The target was a host attachment protein from Chloroflexota.

Target sequence: MTNNIGLWIDRKKAILVIQGKQGEEIQKIESGVERRIADRGTSHARSRYSAEHQQGDDQLDKKFTEQLNKFYDKVIAQLRRTEAVLIFGPGEAKSELEKRIAHGKVKVQIVGVETADKMTERQIATKVRNHFNKSIH

Starting minibinder sequence: EPDSEARLRYIRQSLREPFDAEMRYLYERGKVNGYTSFLITAGFDRRLDALIDELRAIMEARAA

The predicted pose of the binder on its target:
């Protein structure tokens, strides 16, 4: 039995609204990248853009990218039995996820990739419900 | 949902779209890496949240 998923995603978390035969289920997946920011402190923004920080940030960027790709793979794992997925959210995460899905072998159809800012779980669920429960498509 | 909340969401999106466009430009041209763009965006999100909260307070005070 196939299902449809709508998901809100940024680089910190994904909120999946899974619409299957037993109704609607919400799952939350976190990337863990936010812990690295807390350890460094953000009050020194000016020093982070210096040449010294650029060199150190390349090593951190490789680790960040690896962690972020693991996060995207966790999200993609939830799409194994999914017929259609709607992806929305702020920033680059939606496009990065879309590209990673396209390079994989998951058979899911991406029915939309939309920009959206911060949303509550209730708003996310409503958007997904409205998208997949309409008969007009 | 109150009319004021819809206006706040519009304002928030209108501020975010140019920021996202500039971050994408910088990222694609190699001026920032993924980690740096994530840090800058987190700072932007905190400041945007604070601004929207201040606007909400002003709008609620004027509605009374």
């Amino acid at each position: 039995m196939t299902n449809n998923i709508g998901l809100w995603i940024d680089r910190k978390k994904a909120i999946l609204v899974i619409q299957g035969k037993q109704g609607e289920e919400i799952q939350k997946i976190e990337s863990g990248v936010e812990r690295r920011i807390a350890d460094r402190g953000t009050s020194h923004a000016r020093s982070r853009y210096s040449a010294e920080h650029q060199q150190g940030d390349d090593q951190l960027d490789k680790k960040f990218t690896e962690q972020l790709n693991k996060f995207y793979d966790k999200v993609i794992a939830q799409l194994r039995r999914t017929e259609a997925v709607l992806i929305f959210g702020p920033g680059e995460a939606k496009s990065e996820l879309e590209k990673r899905i396209a390079h994989g072998k998951v058979k899911v159809q991406i029915v939309g990739v939309e920009t959206a800012d911060k949303m509550t779980e209730r708003q996310i669920a409503t958007k997904v419900r409205n998208h997949f429960n309409k008969s007009i498509h | 949902e109150p009319d004021s909340e819809a206006r706040l969401r519009y304002i928030r999106q209108s501020l975010r779209e140019p920021f996202d466009a500039e971050m994408r430009y910088l990222y694609e041209r190699g001026k920032v890496n993924g980690y740096t763009s994530f840090l800058i965006t987190a700072g932007f999100d905190r400041r945007l949240d604070a601004l929207i909260d201040e606007l909400r307070a002003i709008m609620e005070a004027r509605a009374a």

All structures and binding changes described here were predicted by computation, not observed.

In round 1, the binder changes p.Glu1Asn, p.Tyr27Ala and p.Phe38Leu appeared to impair predicted binding severely, leaving no reliable placement on the target. Binder Phe38, in helix 2, had rested against target Arg11, Lys12, Val33, Glu34, Ile37 and Phe64, whereas Tyr27 had only grazed the target and Glu1 had made no steady contact. Leucine may have been too small for this site, although its effect was not isolated.

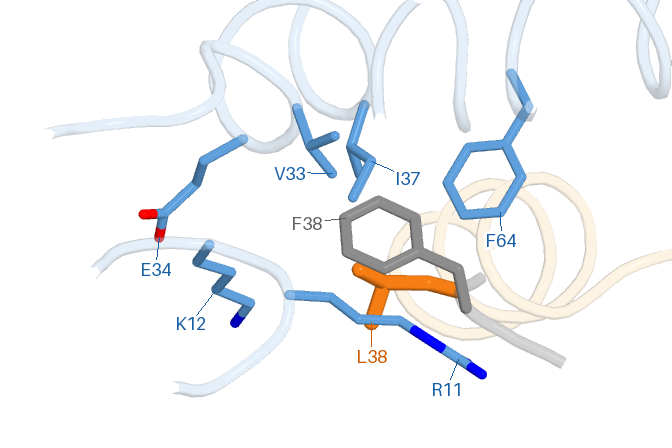
Change p.Phe38Leu near target Arg11, Lys12, Val33, Glu34, Ile37 and Phe64, with the old side chain gray, the new one orange and target residues blue. Each close-up shows one of several predicted models, with close polar atoms joined by dashes; only those that persist from model to model count as bonds in the text.

In round 2, the p.Tyr27Asn, p.Phe38Glu, p.Leu39Asp variant had a greatly weakened predicted interaction and could not be positioned with confidence. Carboxylates replaced both the binder's Phe38 ring and Leu39, which had lightly touched target Ile37. Burying charge against a largely nonpolar patch was probably costly.

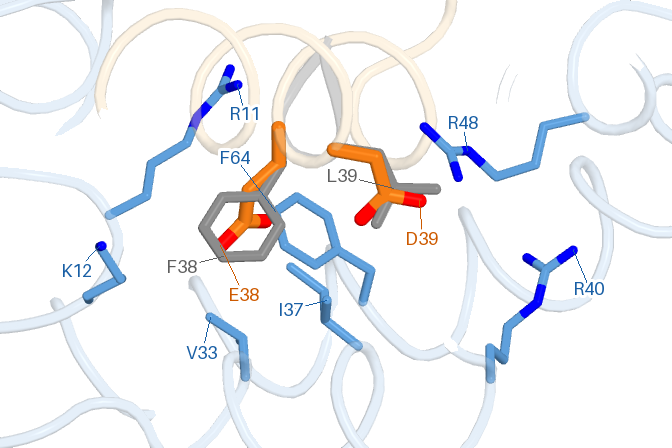
Changes p.Phe38Glu and p.Leu39Asp, overlaid on the earlier pose, near target Val33, Ile37 and Phe64.

In round 3, calculations indicated that p.Arg24Gln, p.Phe38Leu and p.Leu39Ala strongly disfavored complex formation, again without a dependable model. Glutamine could not reproduce the salt bridge from binder Arg24, in helix 1, to target Glu92, and the other changes reduced the nonpolar bulk facing target Ile37. Either loss may have contributed.

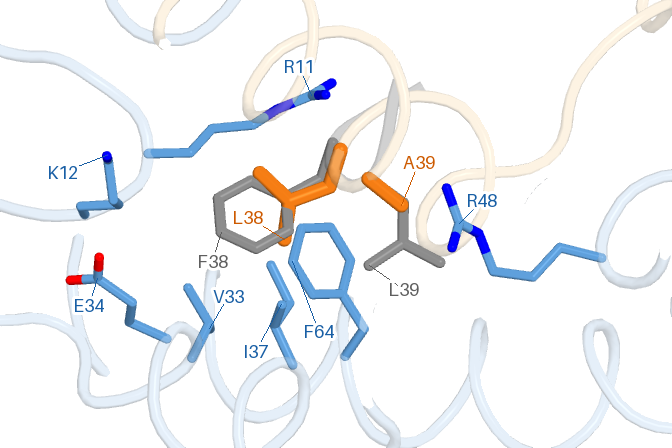
Changes p.Phe38Leu and p.Leu39Ala, overlaid on the earlier pose, near target Val33, Ile37 and Phe64.

In round 4, p.Gly34Arg was set against the incumbent, still the starting design, and its predicted binding was far superior. Glycine, at the start of helix 2, had offered only backbone hydrogen bonds to target Arg11 and Asp61. Arginine kept the bond to Asp61, lay along target Phe64 and Leu68, and formed a salt bridge with Glu96. These gains apparently outweighed the nearby positive charge of Arg11 and the loss of some contacts, including binder Ser37's hydrogen bond to that residue. This variant became the incumbent.

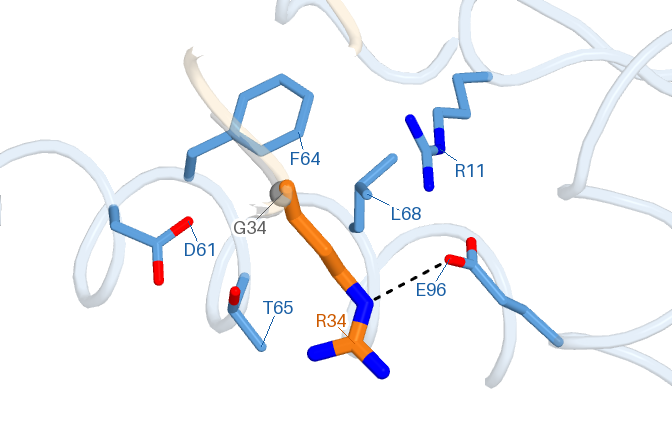
Change p.Gly34Arg near target Arg11, Asp61, Phe64, Thr65, Leu68 and Glu96.

In round 5, p.Arg12Phe, p.Glu17Ile and p.Arg24Leu appeared to impair modelled binding greatly, and no trustworthy complex emerged. Binder Arg12 and Arg24 had paired with target Asp117 and Glu92, respectively, while Glu17 had only brushed target Thr115. Hydrophobic replacements could not form those salt bridges, which plausibly helped hold helix 1 in place.

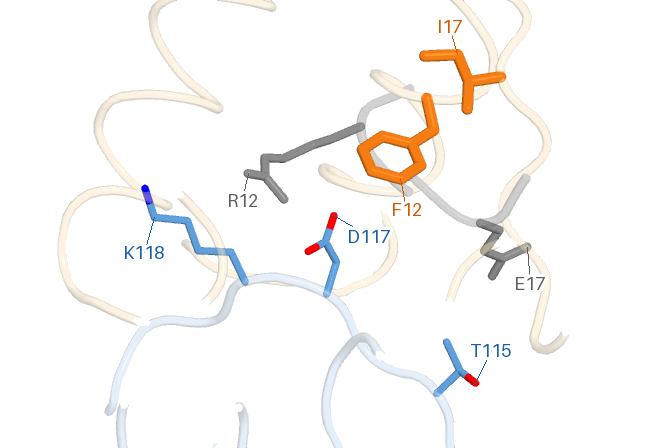
Changes p.Arg12Phe and p.Glu17Ile, overlaid on the earlier pose, near target Thr115, Asp117 and Lys118.

In round 6, the p.Asp20Glu, p.Arg34Tyr, p.Asp49Glu variant had a much weaker computed interaction. Binder Tyr34 lay against target Phe64 and Leu68 but exchanged the Glu96 salt bridge for a hydrogen bond. The longer Glu20 lost aspartate's hydrogen bond to the target Gly91 backbone and approached the like-charged Glu92. Binder Glu49 kept the salt bridge to target Lys118, but Arg16 lost its own to Asp117. Several polar interactions thus suffered together, and no single cause could be assigned.

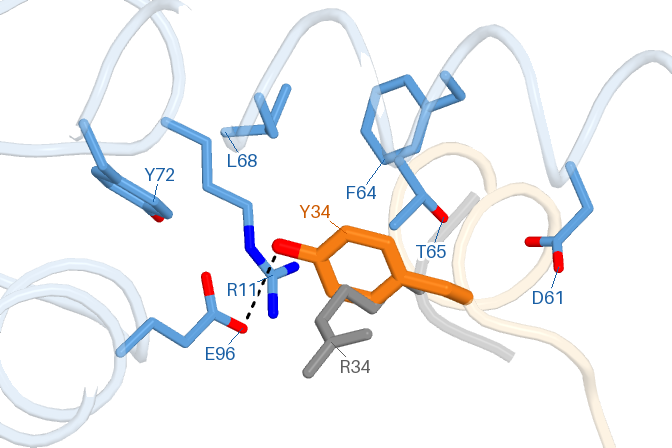
Change p.Arg34Tyr near target Arg11, Phe64, Thr65, Leu68 and Glu96.

In round 7, calculations indicated that p.Arg16Lys, p.Arg24His and p.Arg34Met strongly disfavored association, leaving the binder's position uncertain. These binder arginines had paired with target Asp117, Glu92 and Glu96, respectively. Lysine kept the charge but not the guanidinium group, histidine was shorter and mostly neutral, and methionine was uncharged, so each pairing was probably compromised.

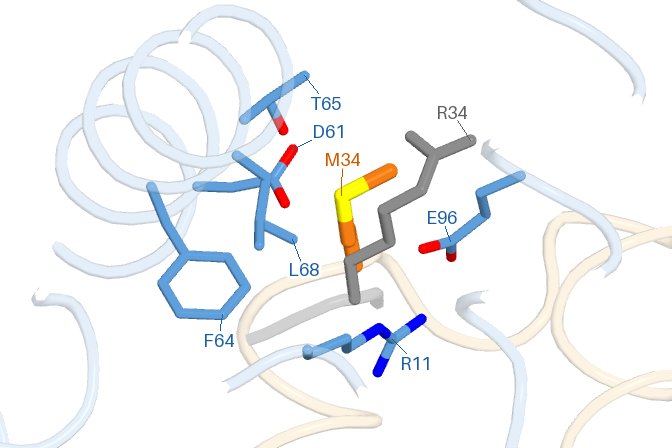
Change p.Arg34Met near target Arg11, Phe64, Leu68 and Glu96.

In round 8, the p.Asn33Gln, p.Arg34Glu, p.Phe38Met variant was far inferior to the incumbent in predicted binding and had no credible docked arrangement. Binder Asn33, in the loop between the helices, had contacted target Asp61. Charge reversal at position 34 may have introduced repulsion from target Glu96, while methionine removed the ring that had met target Val33, Ile37 and Phe64.

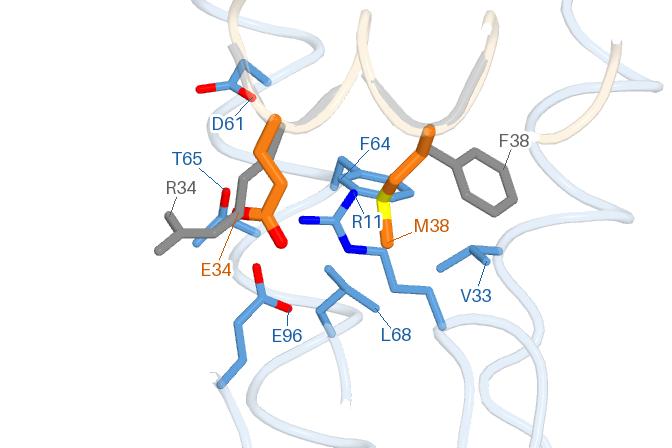
Changes p.Phe38Met and p.Arg34Glu, overlaid on the earlier pose, near target Val33, Phe64 and Glu96.

In round 9, p.Asp20Gln, p.Arg34Tyr and p.Tyr35Arg appeared to impair predicted binding severely, with no reliable complex obtained. Binder Tyr35 had nestled against target Ile37, Leu60, Asp61 and Phe64, a largely nonpolar surface likely better suited to a ring than to a charge. The side chains that had bonded to target Gly91 and Glu96 were also replaced, so the causes could not be separated.

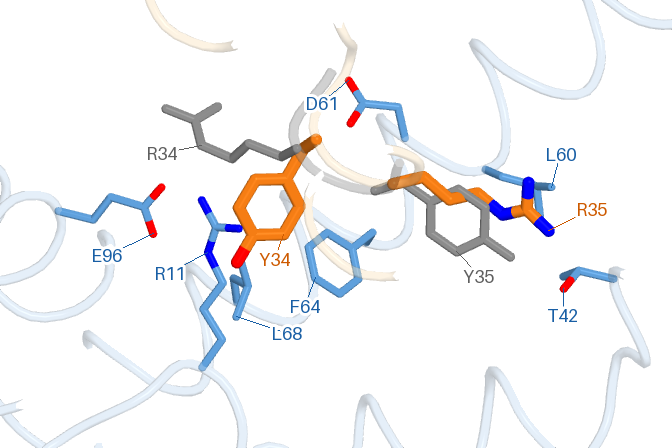
Changes p.Arg34Tyr and p.Tyr35Arg, overlaid on the earlier pose, near target Leu60, Asp61, Phe64 and Glu96.

In round 10, the modelled interaction of the p.Arg9Gln, p.Arg16Ser, p.Leu39Met variant was greatly weakened. Binder position 9 remained peripheral, and Met39 contacted target Ile37 as leucine had. Ser16, however, only grazed target Asp117, with which arginine had formed a salt bridge, and binder Asp20 lost its bond to target Gly91. Shortening residue 16 was the likeliest cause.

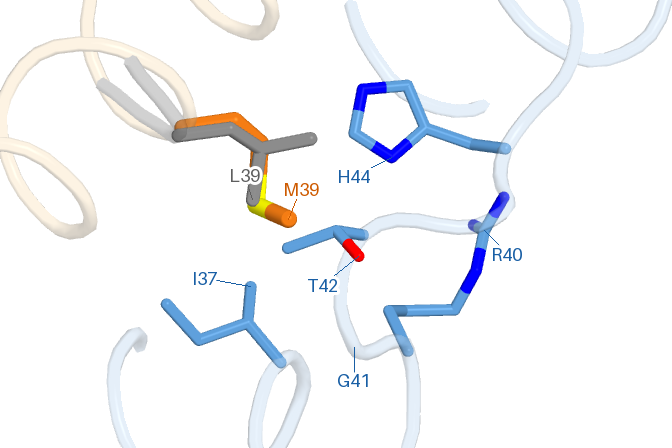
Change p.Leu39Met near target Ile37, Arg40, Gly41, Thr42 and His44.

In round 11, calculations indicated that p.Tyr25Glu, p.Ala42Ser and p.Asp45Glu favored complex formation. None of the original binder residues had steadily contacted the target, and Glu25 did not either. In helix 2, Ser42 lightly touched target Lys12 and Ile37, while Glu45 formed a salt bridge with Lys12 despite the nearby target Asp10. Glutamate's extra reach may have explained the gain, although it was not tested alone. All three changes were carried forward.

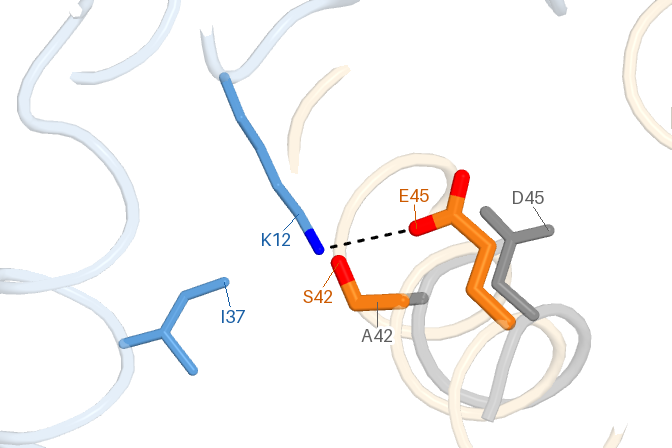
Changes p.Ala42Ser and p.Asp45Glu near target Lys12 and Ile37.

In round 12, p.Arg16Met was compared with the new incumbent, and its predicted binding was far inferior. Binder Arg16 had lain against target Pro90 and formed a salt bridge with Asp117, whereas methionine made no lasting contact. Binder Arg12 also lost packing against target Asp117, and Asp20 its bond to Gly91. Length without charge therefore seemed insufficient, and Arg16 probably steadied its neighbors.

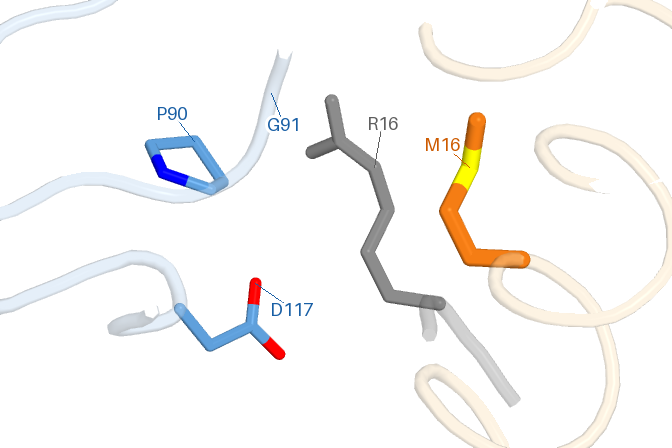
Change p.Arg16Met near target Pro90, Gly91 and Asp117.

In round 13, p.Asp20Asn appeared to impair computed binding greatly. The hydrogen bond to the target Gly91 backbone disappeared, leaving asparagine in only glancing contact with Pro90, and binder Arg12 and Arg16 lost packing against the target. Because the two side chains were similar in size, the result suggested a need for the carboxylate, a stronger hydrogen-bond acceptor than the amide.

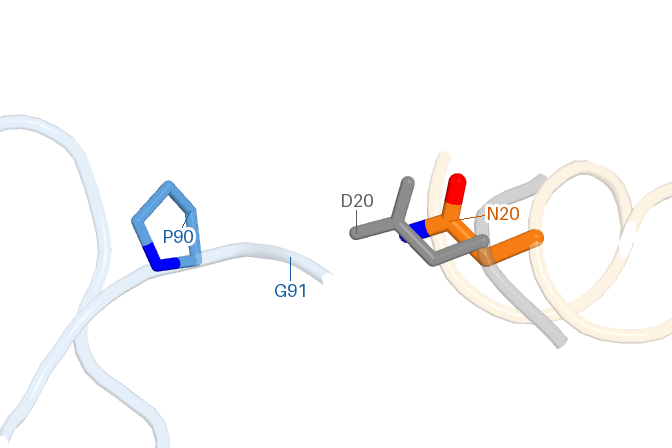
Change p.Asp20Asn near target Pro90 and Gly91.

In round 14, the p.Arg9Glu, p.Gln13Arg, p.Asn33Tyr variant had a greatly weakened predicted interaction. Binder Glu9 gained a hydrogen bond to target Gln123, Arg13 remained marginal to Asp117, and Tyr33 reached Asp57 as well as Asp61. Although binder Arg16 lost contact with target Pro90, the contacts did not readily explain so large a decline.

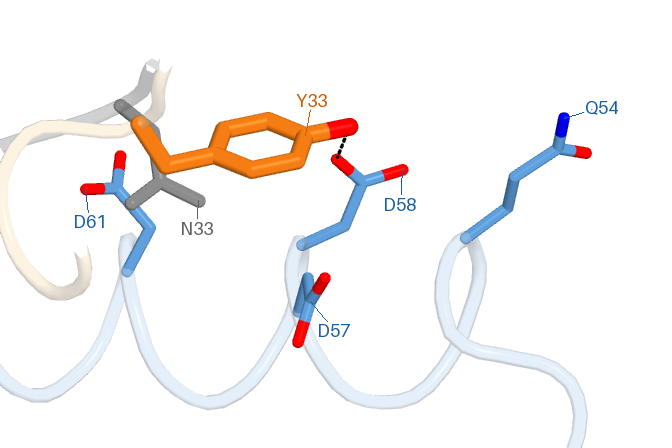
Change p.Asn33Tyr near target Gln54, Asp57, Asp58 and Asp61.

In round 15, calculations indicated that p.Ser42Pro strongly disfavored complex formation, and the binder could not be placed reliably. Serine had only skimmed target Lys12 and Ile37, and alanine had been tolerated earlier. Proline, which lacks a backbone amide hydrogen, more probably distorted helix 2 between binder Phe38 and Glu45.

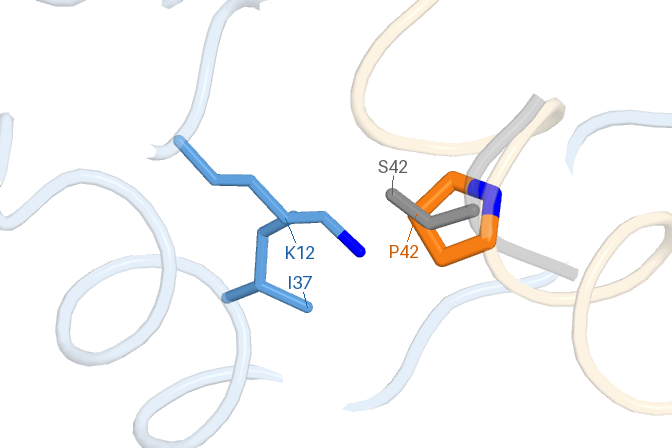
Change p.Ser42Pro, overlaid on the earlier pose, near target Lys12 and Ile37.

In round 16, the p.Ser4Asp, p.Thr36Ser, p.Phe44Tyr variant was superior to the incumbent in predicted binding. None of these binder positions steadily contacted the target before or after. Binder Ser37 regained its hydrogen bond to target Arg11, while Arg34 lost packing against Arg11 and traded a hydrogen bond with Thr65 for packing. Any benefit was presumably indirect and could not be credited to one change. This variant became the incumbent.

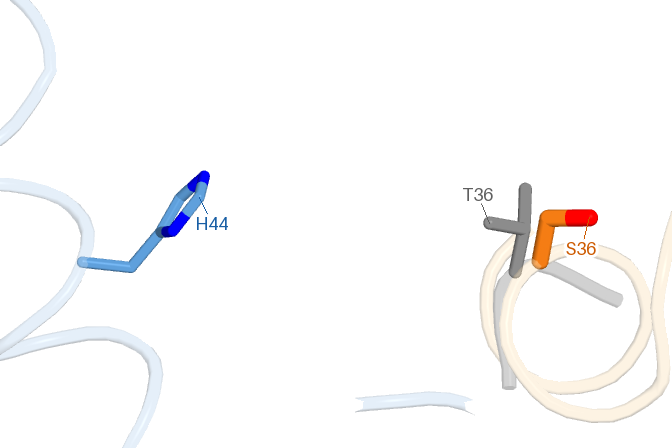
Change p.Thr36Ser near target His44.

In round 17, p.Arg34Glu appeared to impair predicted binding severely, leaving no dependable model of the complex. Binder Arg34 had lain along target Phe64 and Thr65 and paired with Glu96. Glutamate could in principle have attracted target Arg11, but losing the salt bridge and facing a like charge at Glu96 probably mattered more.

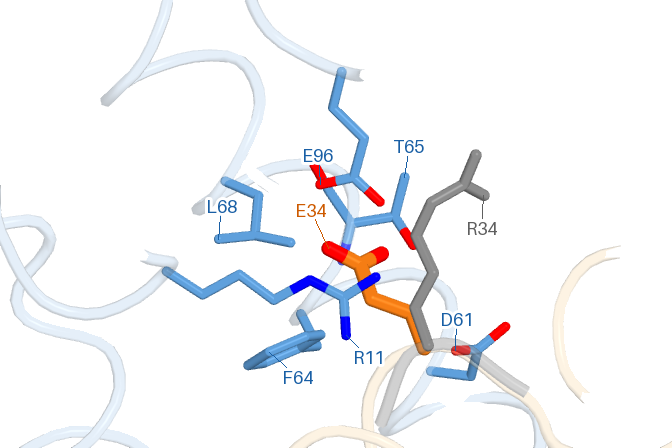
Change p.Arg34Glu, overlaid on the earlier pose, near target Arg11, Phe64, Thr65 and Glu96.

The best design was the round 16 variant, which carried p.Ser4Asp, p.Tyr25Glu, p.Gly34Arg, p.Thr36Ser, p.Ala42Ser, p.Phe44Tyr and p.Asp45Glu. It had a confidently modelled interface and was predicted to bind far better than the starting design.

Final sequence: EPDDEARLRYIRQSLREPFDAEMRELYERGKVNRYSSFLITSGYERRLDALIDELRAIMEARAA

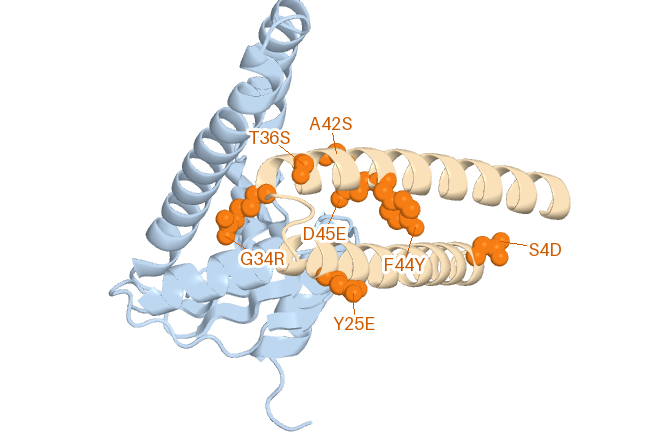
The final complex, with the target pale blue, the binder pale orange and side chains differing from the start as orange spheres.

Overall, the predictions favored a binder with well-placed charges around an aromatic patch. Single changes gave the clearest support to binder Arg16 against target Asp117, Asp20 at the Gly91 backbone, and Arg34 reaching past Phe64 to Glu96. Combined changes suggested keeping aromatic Tyr35 and Phe38 against target Ile37 and Phe64, and Arg12 and Arg24 against Asp117 and Glu92. Acidic binder residues at 45 and 49 complemented target Lys12 and Lys118, although their individual value was untested. The predictions disfavored neutralizing residues 16 or 20, reversing the charge at 34 and placing proline at 42, and, less directly, replacing the rings at 35 or 38.